# Fitting a minibinder's sheet to YhcF

A surface that mixes exposed backbone, nonpolar side chains and charges of both signs poses a problem of exchange: each polar group that a binder covers gives up water and needs a partner in return. Here that surface belongs to YhcF, a GntR-family DNA-binding transcriptional regulator from Actinomycetes, and the binder is a 69-residue protein with five strands. All structures and binding outcomes come from computed models of the complex, not from measurements.

Target sequence: MRFVVDPARAEPLHEQIARQVRAAFEAGELRQGERLPPARELADALDVNMHTVLRGYQSLRDLGLVELRRGAGARIRTDARPVGVRLHELVDELRAEGARLGVSRADLARMVAGAEPPRP

Starting binder: LRIRPSLRYDPDEGIYVLRVDIIDDSDPDRPRFIRIIAIYFPEEDGILLIVLTRDGNVVTYRSYFFPNQ

A model of the two together, with the target as the first chain:
């Protein structure tokens, strides 16, 4: 799989990393039980702070996609479910677009619930 | 091209990392390397082999796990 980070984007680097792992799993490039790079080695290769990669991996753990174990690294869970990951991707994209356009989280929630969007 | 082998202990991960870098640093605006990593996992009694390739801002990752059989 490929990792690309862009410090110039509004999306925080740790979210960029997490998003790319989710996308790779949905596309079948990463499979259940497959390992992610050790956080230090990926951070060094990307020239980013190790805590950035760790936050990305922790976000993936909190979504139920990844398990983290000391001495075993990060791994795609054997019970990971692509449908749930796909929904989180769409929500992340919506929030990023809303931030770019200056749309509040409250207005985004109204749009998702079926309310008409505000005019720009 | 430069070839740089190393072996280190990572105390945060609790692993030994054997690494060989093949580095092309002729263009500082487009970093390029191939990085081959071997990690022994004592708890799983196996070796993880990793190939990381960087070209500019793109990092490619592949891994293979070999249990001790």
């Amino acid at each position: 799989m490929r990792f690309v980070v862009d410090p110039a984007r509004a999306e925080p680097l740790h979210e960029q990393i997490a998003r790319q792992v989710r996308a790779a799993f949905e596309a079948g490039e990463l499979r259940q039980g497959e390992r992610l790079p050790p956080a230090r080695e990926l951070a060094d290769a990307l020239d980013v702070n190790m805590h950035t990669v760790l936050r990305g991996y922790q976000s993936l753990r909190d979504l139920g996609l990844v398990e983290l174990r000391r001495g075993a690294g990060a791994r795609i869970r054997t019970d990971a479910r692509p449908v749930g990951v796909r929904l989180h991707e769409l929500v992340d994209e919506l929030r990023a677009e809303g931030a770019r356009l200056g749309v509040s989280r409250a207005d985004l929630a109204r749009m998702v619930a079926g309310a008409e969007p505000p005019r720009p | 091209l430069r070839i740089r082998p190393s072996l280190r202990y990572d105390p945060d991960e609790g692993i030994y990392v054997l690494r060989v870098d093949i580095i092309d640093d002729s263009d500082p605006d487009r970093p390029r390397f191939i990085r081959i990593i071997a990690i022994y996992f004592p708890e799983e009694d196996g070796i993880l082999l990793i190939v990381l390739t960087r070209d500019g801002n793109v990092v490619t990752y592949r891994s293979y796990f070999f249990p001790n059989q």

Each variant is built on the current lead, the best design so far, and its substitutions are carried forward only if it takes the lead.

## The charged helix

Phe33Val shrinks a residue on binder strand 3 that rests against target Ala45. Checked in silico, it looks like a downgrade. Valine makes no lasting contact, probably because it cannot reach the helix.

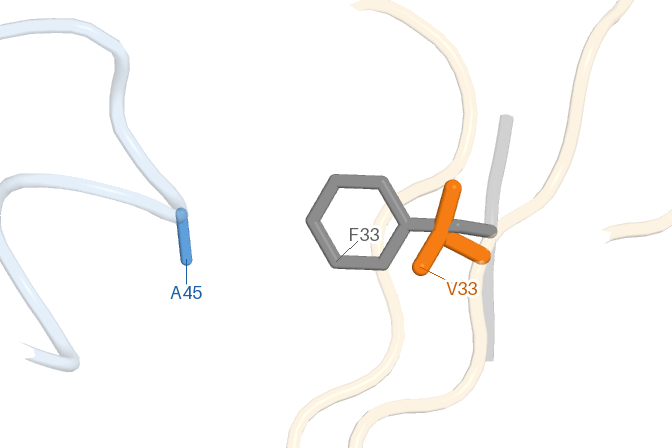
Phe33Val beside target Ala45, with the old side chain gray, the new one orange and the target blue. These views use one predicted model apiece and draw its polar contacts as dashes; the discussion ignores those that don't recur across predictions.

Arg8Trp+Asp10Glu alters two strand 1 residues that form salt bridges with target Glu41 and Arg40, respectively. Carrying both, the binder is predicted to be impaired. Its position on the target becomes uncertain; the lost charge or the longer acid could each upset the pairing.

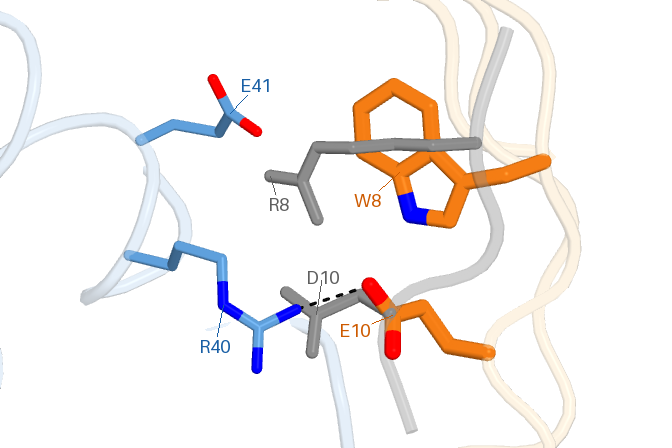
Arg8Trp+Asp10Glu with target Arg40 and Glu41.

## The paired strands and their surroundings

Ala38Phe+Glu43Leu+Thr53Ile+Tyr61Arg spans strands 3 to 5. Binder Ala38 and Thr53 have no regular partners, Glu43 pairs with target Arg69, and Tyr61 lies against target Met1, Phe3, Leu36 and Pro37. This variant should bind far less avidly than the current lead. No reliable complex emerges. A charge in the tyrosine's nonpolar niche is a plausible cause, though not an isolated one.

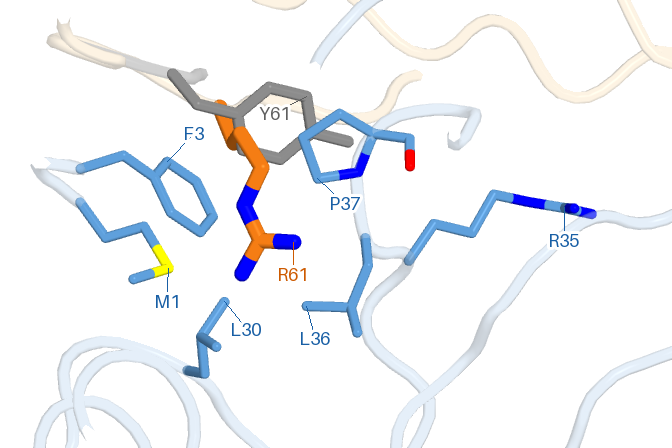
Tyr61Arg overlaid on the earlier pose, near target Met1, Phe3, Leu36 and Pro37.

Tyr9His+Gly14Leu+Arg35Val+Asn57Leu removes the salt bridge from binder Arg35 to target Asp44. Binder Tyr9 and Gly14 only graze target Arg70, and Asn57 grazes target Phe3 through Val5. The modelled binder engages far less tightly. It finds no clear placement, and the missing bridge is only one possible reason.

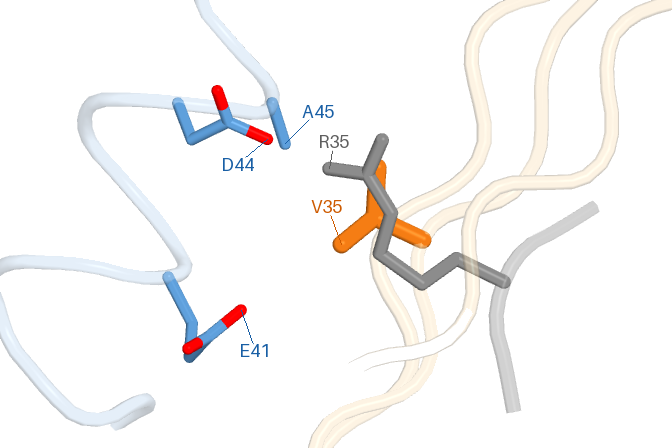
Arg35Val overlaid on the earlier pose, near target Glu41, Asp44 and Ala45.

Val59Gln changes a strand 5 residue whose backbone hydrogen-bonds to that of target Phe3 while its side chain meets target Ala45 and Leu46. Versus the current lead, it is predicted to bind far worse. The docking is no longer dependable, which suggests that this nonpolar patch cannot accommodate a longer, polar amide.

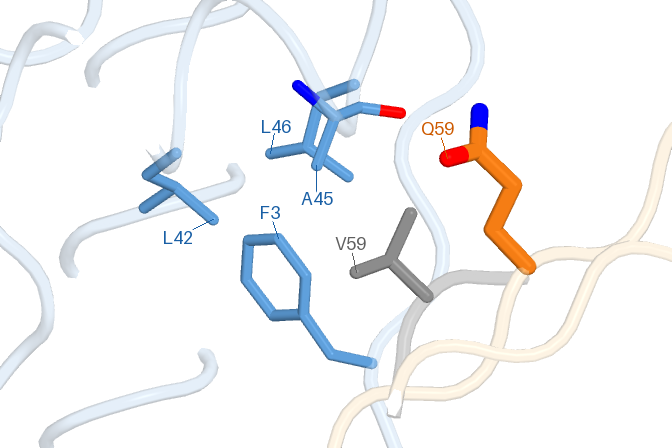
Val59Gln among target Phe3, Leu42, Ala45 and Leu46.

Glu13Met+Tyr61Met replaces a loop residue that shares a backbone hydrogen bond with target Gly71, along with the strand 5 tyrosine. Binding is expected to stay about level, and the lead stands. Binder Met13 touches target Pro38, Ala72 and Gly73, while Asp10 loses its bridge to target Arg40. Binder Met61 keeps the backbone bond to target Met1 and contact with Met1, Phe3 and Pro37, but gives up Leu36 and a hydrogen bond to the target's Arg35 backbone. Methionine apparently does much of the ring's work.

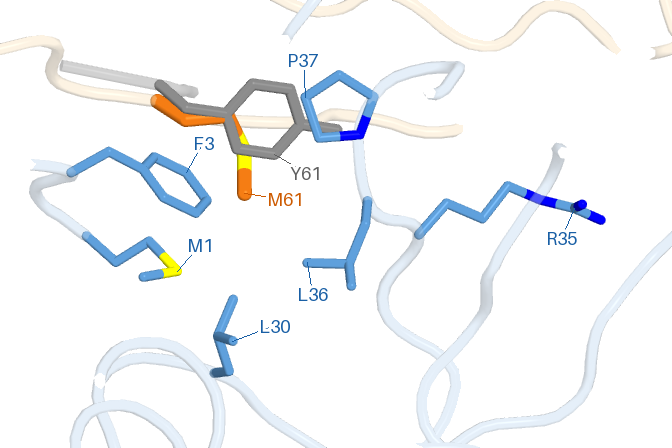
Tyr61Met near target Met1, Phe3, Arg35, Leu36 and Pro37.

Thr53Ile+Tyr61Met combines the same tyrosine replacement with a change at a strand 4 position that lacks a target partner. In silico this looks like an upgrade, and it becomes the current lead. Met61 sits as in the previous variant, and binder Ser63 now hydrogen-bonds to the backbone of target Arg35. Ile53 makes no lasting contact, so any contribution is probably indirect, perhaps through a steadier sheet.

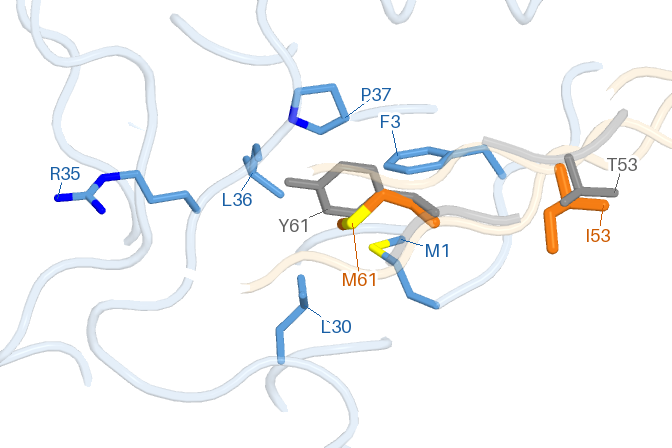
Thr53Ile+Tyr61Met with target Met1, Phe3, Arg35 and Pro37.

## The loops and the charged rim

Ile15Thr puts a smaller, polar residue where strand 2 leans on target Gly71. The binder carrying it is computed to be impaired. Threonine loses that contact, and binder Asp10 and Asp12 lose their bridges to target Arg40, so isoleucine may help seat this whole corner.

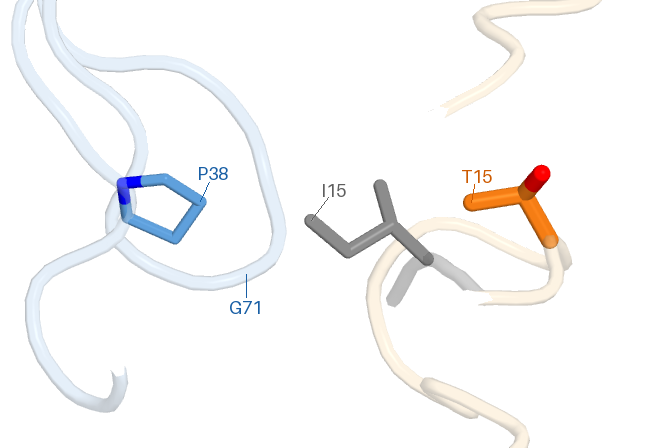
Ile15Thr beside target Pro38 and Gly71.

Arg8Tyr+Ile15Val+Asn57Phe+Thr60Asp affects both ends of the interface. Binder Arg8 bridges to target Glu41, Ile15 meets target Gly71, Asn57 skims the target's first residues, and Thr60 touches target Arg2. The variant should bind far less avidly. With no trustworthy arrangement to inspect, the loss cannot be assigned, although this is another setback involving removal of Arg8.

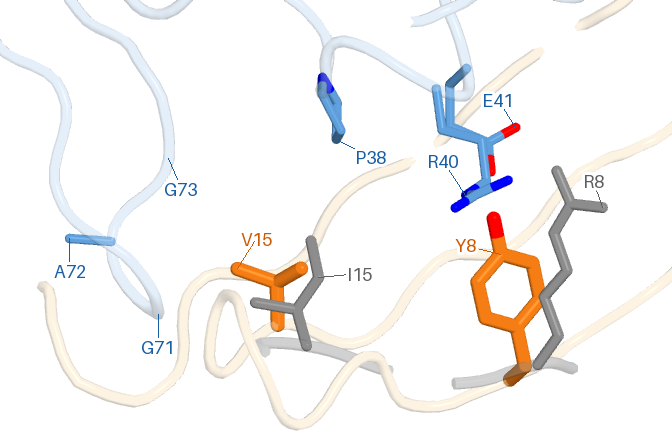
Arg8Tyr+Ile15Val overlaid on the earlier pose, near target Arg40, Glu41 and Gly71.

Arg30Asn changes a binder loop residue with no regular target partner. The modelled binder engages about as tightly as the current lead, which is retained. Asparagine also stays clear of the target, the likely reason that little changes.

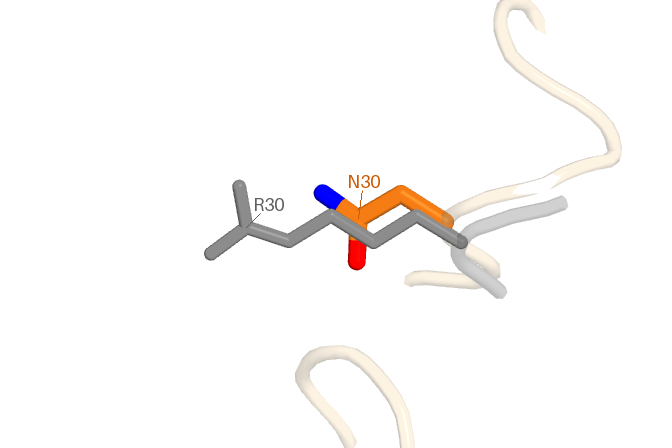
Arg30Asn, with no target residue close enough to draw.

Asp10Glu+Arg19Leu lengthens the acid paired with target Arg40 and removes a strand 2 arginine that bridges target Glu41 and Asp44. It is predicted to bind worse. Binder Leu19 rests on target Glu41 without balancing its charge, Glu10 only brushes target Arg40 and Gly71, and the neighboring binder loop rearranges its hydrogen bonds. Poorer charge pairing at either position could be responsible.

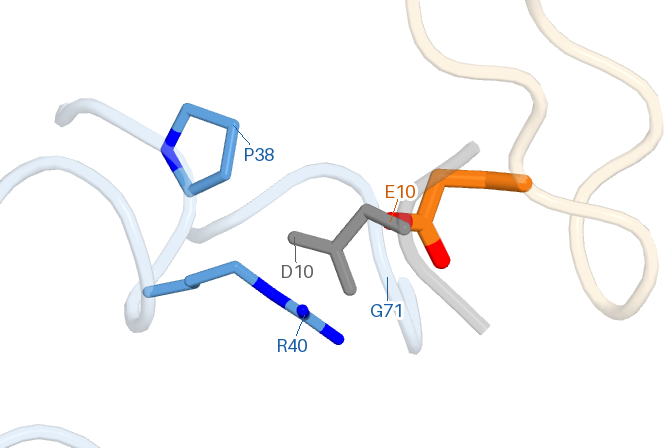
Asp10Glu near target Pro38, Arg40 and Gly71.

Glu44Gln+Leu52Glu neutralizes a loop residue paired with target Arg35 and Arg75, and puts an acid where strand 4 lightly touches target Pro37, Glu41 and Ala45. Binding is expected to decrease sharply. The complex is poorly defined; the lost bridges and repulsion from target Glu41 are both candidate causes.

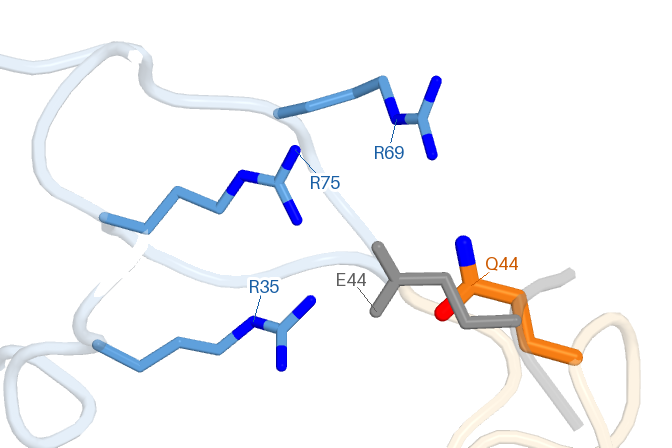
Glu44Gln overlaid on the earlier pose, near target Arg35, Arg69 and Arg75.

Glu43Leu, now on its own, removes the strand 3 salt bridge to target Arg69. Checked in silico, it looks like an upgrade and joins the current lead. Leucine merely grazes target Arg35. Elsewhere, binder Arg35 and Ile37 gain contacts with target Asp44, while Asp10 and Pro11 release target Arg40 and Arg70. The old bridge may have been worth less than the shift in seating that its removal allows.

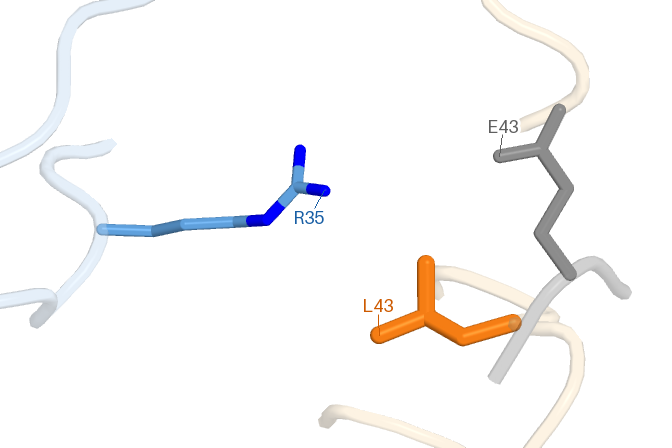
Glu43Leu beside target Arg35, with the old binder overlaid on the new pose.

## The sheet face and its borders

Val17Ala+Leu52Phe+Thr60Tyr+Met61Lys reworks the middle of the interface. Binder Val17 touches target Glu41, and Leu52 now nestles among target Pro37, Glu41, Leu42 and Ala45. Thr60 brushes target Met1 and Arg2, and Met61 fills its nonpolar niche. The variant's predicted binding is severely impaired, with no convincing fit. Crowding at position 52 may contribute, as may a charge at 61, echoing the variant containing Tyr61Arg.

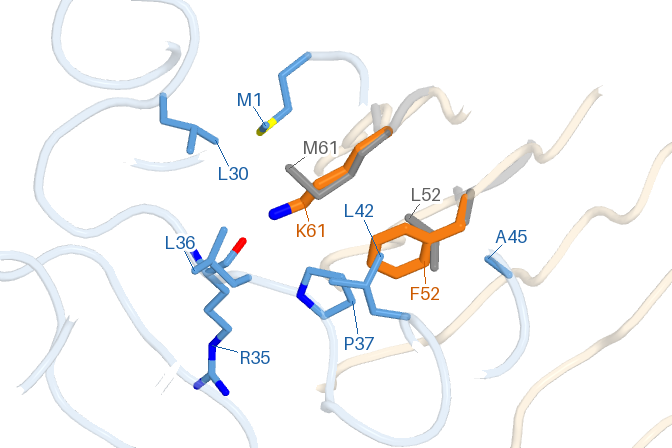
Leu52Phe+Met61Lys overlaid on the earlier pose, near target Met1, Pro37, Leu42 and Ala45.

Leu48Trp+Asn57Ile enlarges a strand 4 residue lying against target Arg35 and replaces the loop asparagine that skims target Phe3 through Val5. This binder should bind far less avidly. Its placement is unresolved: tryptophan may be too bulky, or branched isoleucine may resist a turn that asparagine adopts easily.

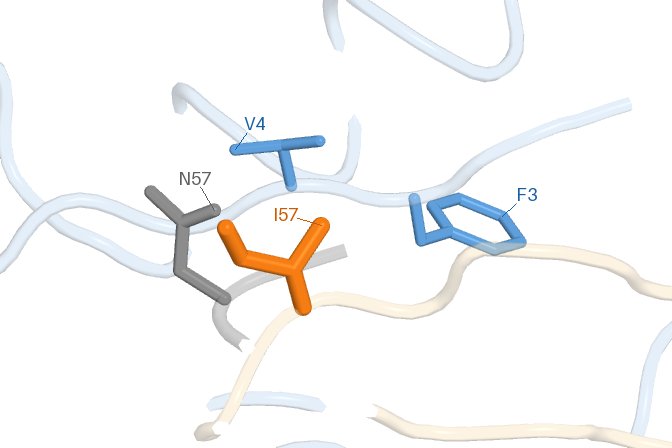
Asn57Ile beside target Phe3 and Val4.

Arg19Tyr+Arg35Ile+Ile37Glu+Asn57Ser replaces both arginines paired with target Asp44, an isoleucine covering target Asp44 and Ala45, and the same loop asparagine. The modelled binder engages far less tightly. Tyr19 and Ile35 lose hold of the target, Glu37 lies near target Glu41 and Asp44, and Ser57 remains marginal. Facing an acidic helix with an acid, and without those arginines, probably turns attraction into repulsion.

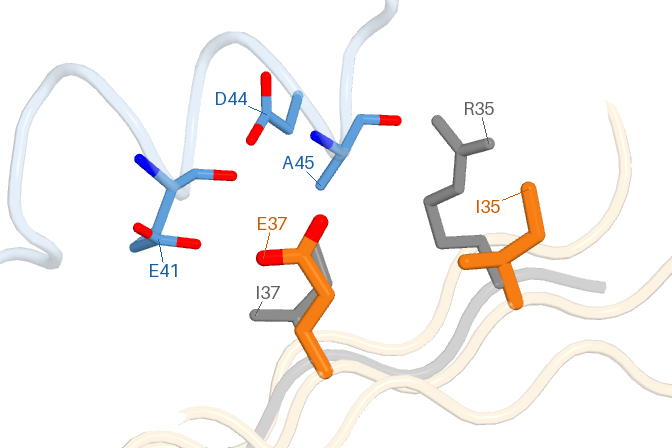
Arg35Ile+Ile37Glu opposite target Glu41, Asp44 and Ala45.

Arg30Asn returns on the updated lead, where this loop position still has no partner. It is predicted to bind about equally well and is not kept. Again, asparagine forms no lasting contact.

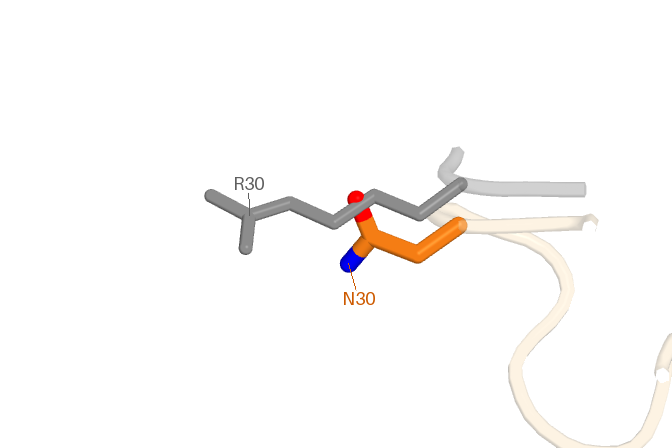
Arg30Asn in close-up, with no target residue within drawing range.

Leu52Met+Val59Leu makes conservative changes to two residues that meet the target helix around Ala45. Binding is expected to decrease. Both keep their partners, and Leu59 adds packing against target Phe3, although binder Val58 loses target Arg2. The contacts do not clearly explain the decline; the longer side chains may fit less snugly.

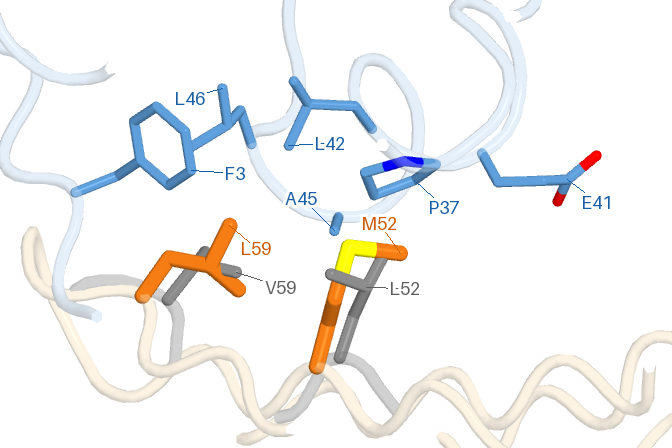
Leu52Met+Val59Leu among target Phe3, Pro37, Leu42, Ala45 and Leu46.

Leu7Phe+Glu13Val+Ile23Thr+Tyr40Phe changes three strand positions without target partners, plus binder Glu13, which touches target Gly71 and hydrogen-bonds to its backbone. In silico it looks like an upgrade, and all four are kept. Val13 retains the packing without the hydrogen bond, and the others still make no lasting contact. The contacts leave the gain unexplained, and no single substitution can be credited.

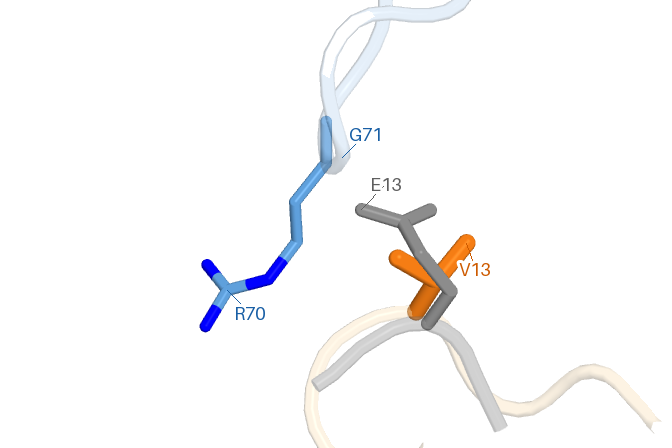
Glu13Val beside target Arg70 and Gly71.

## The whole interface

The best design carries Leu7Phe+Glu13Val+Ile23Thr+Tyr40Phe+Glu43Leu+Thr53Ile+Tyr61Met. It is predicted to bind far better than the start, with a confidently modelled interface.

Final binder: LRIRPSFRYDPDVGIYVLRVDITDDSDPDRPRFIRIIAIFFPLEDGILLIVLIRDGNVVTMRSYFFPNQ

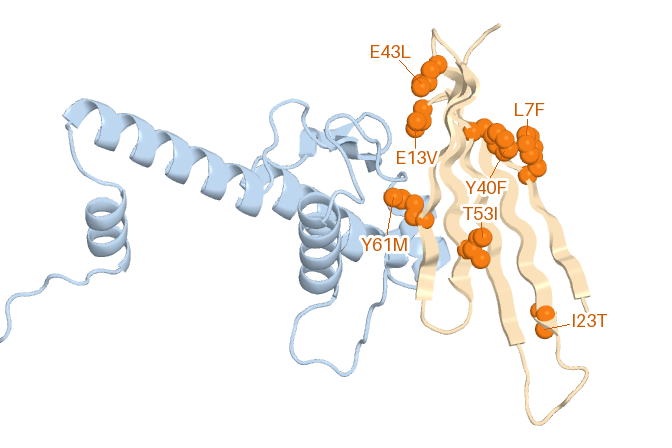
The final complex, with the target pale blue, the binder pale orange and side chains that differ from the start as orange spheres.

The predictions favor a binder that pairs its backbone with target Met1 and Phe3 and lays closely fitted nonpolar side chains alongside. That means valine at binder position 59, methionine or tyrosine at 61, and leucine at 52, together covering target Phe3, Pro37, Ala45 and Leu46. Binder Leu48 and Ile50 extend this surface to target Arg35, and Ile15 and Phe33 fare better than the smaller replacements tried.

Opposite target Glu41 and Asp44, the models favor arginines at binder positions 8, 19 and 35, with a nonpolar residue at 37. Other charges are dispensable: leucine is preferred to glutamate at 43, and position 13 accepts a nonpolar side chain.

The clearest thing to avoid is a polar side chain such as glutamine at 59. Positive charge at 61, acids at 37 or 52, and large rings at 48 or 52 also appear disfavored, though each is seen only alongside other substitutions.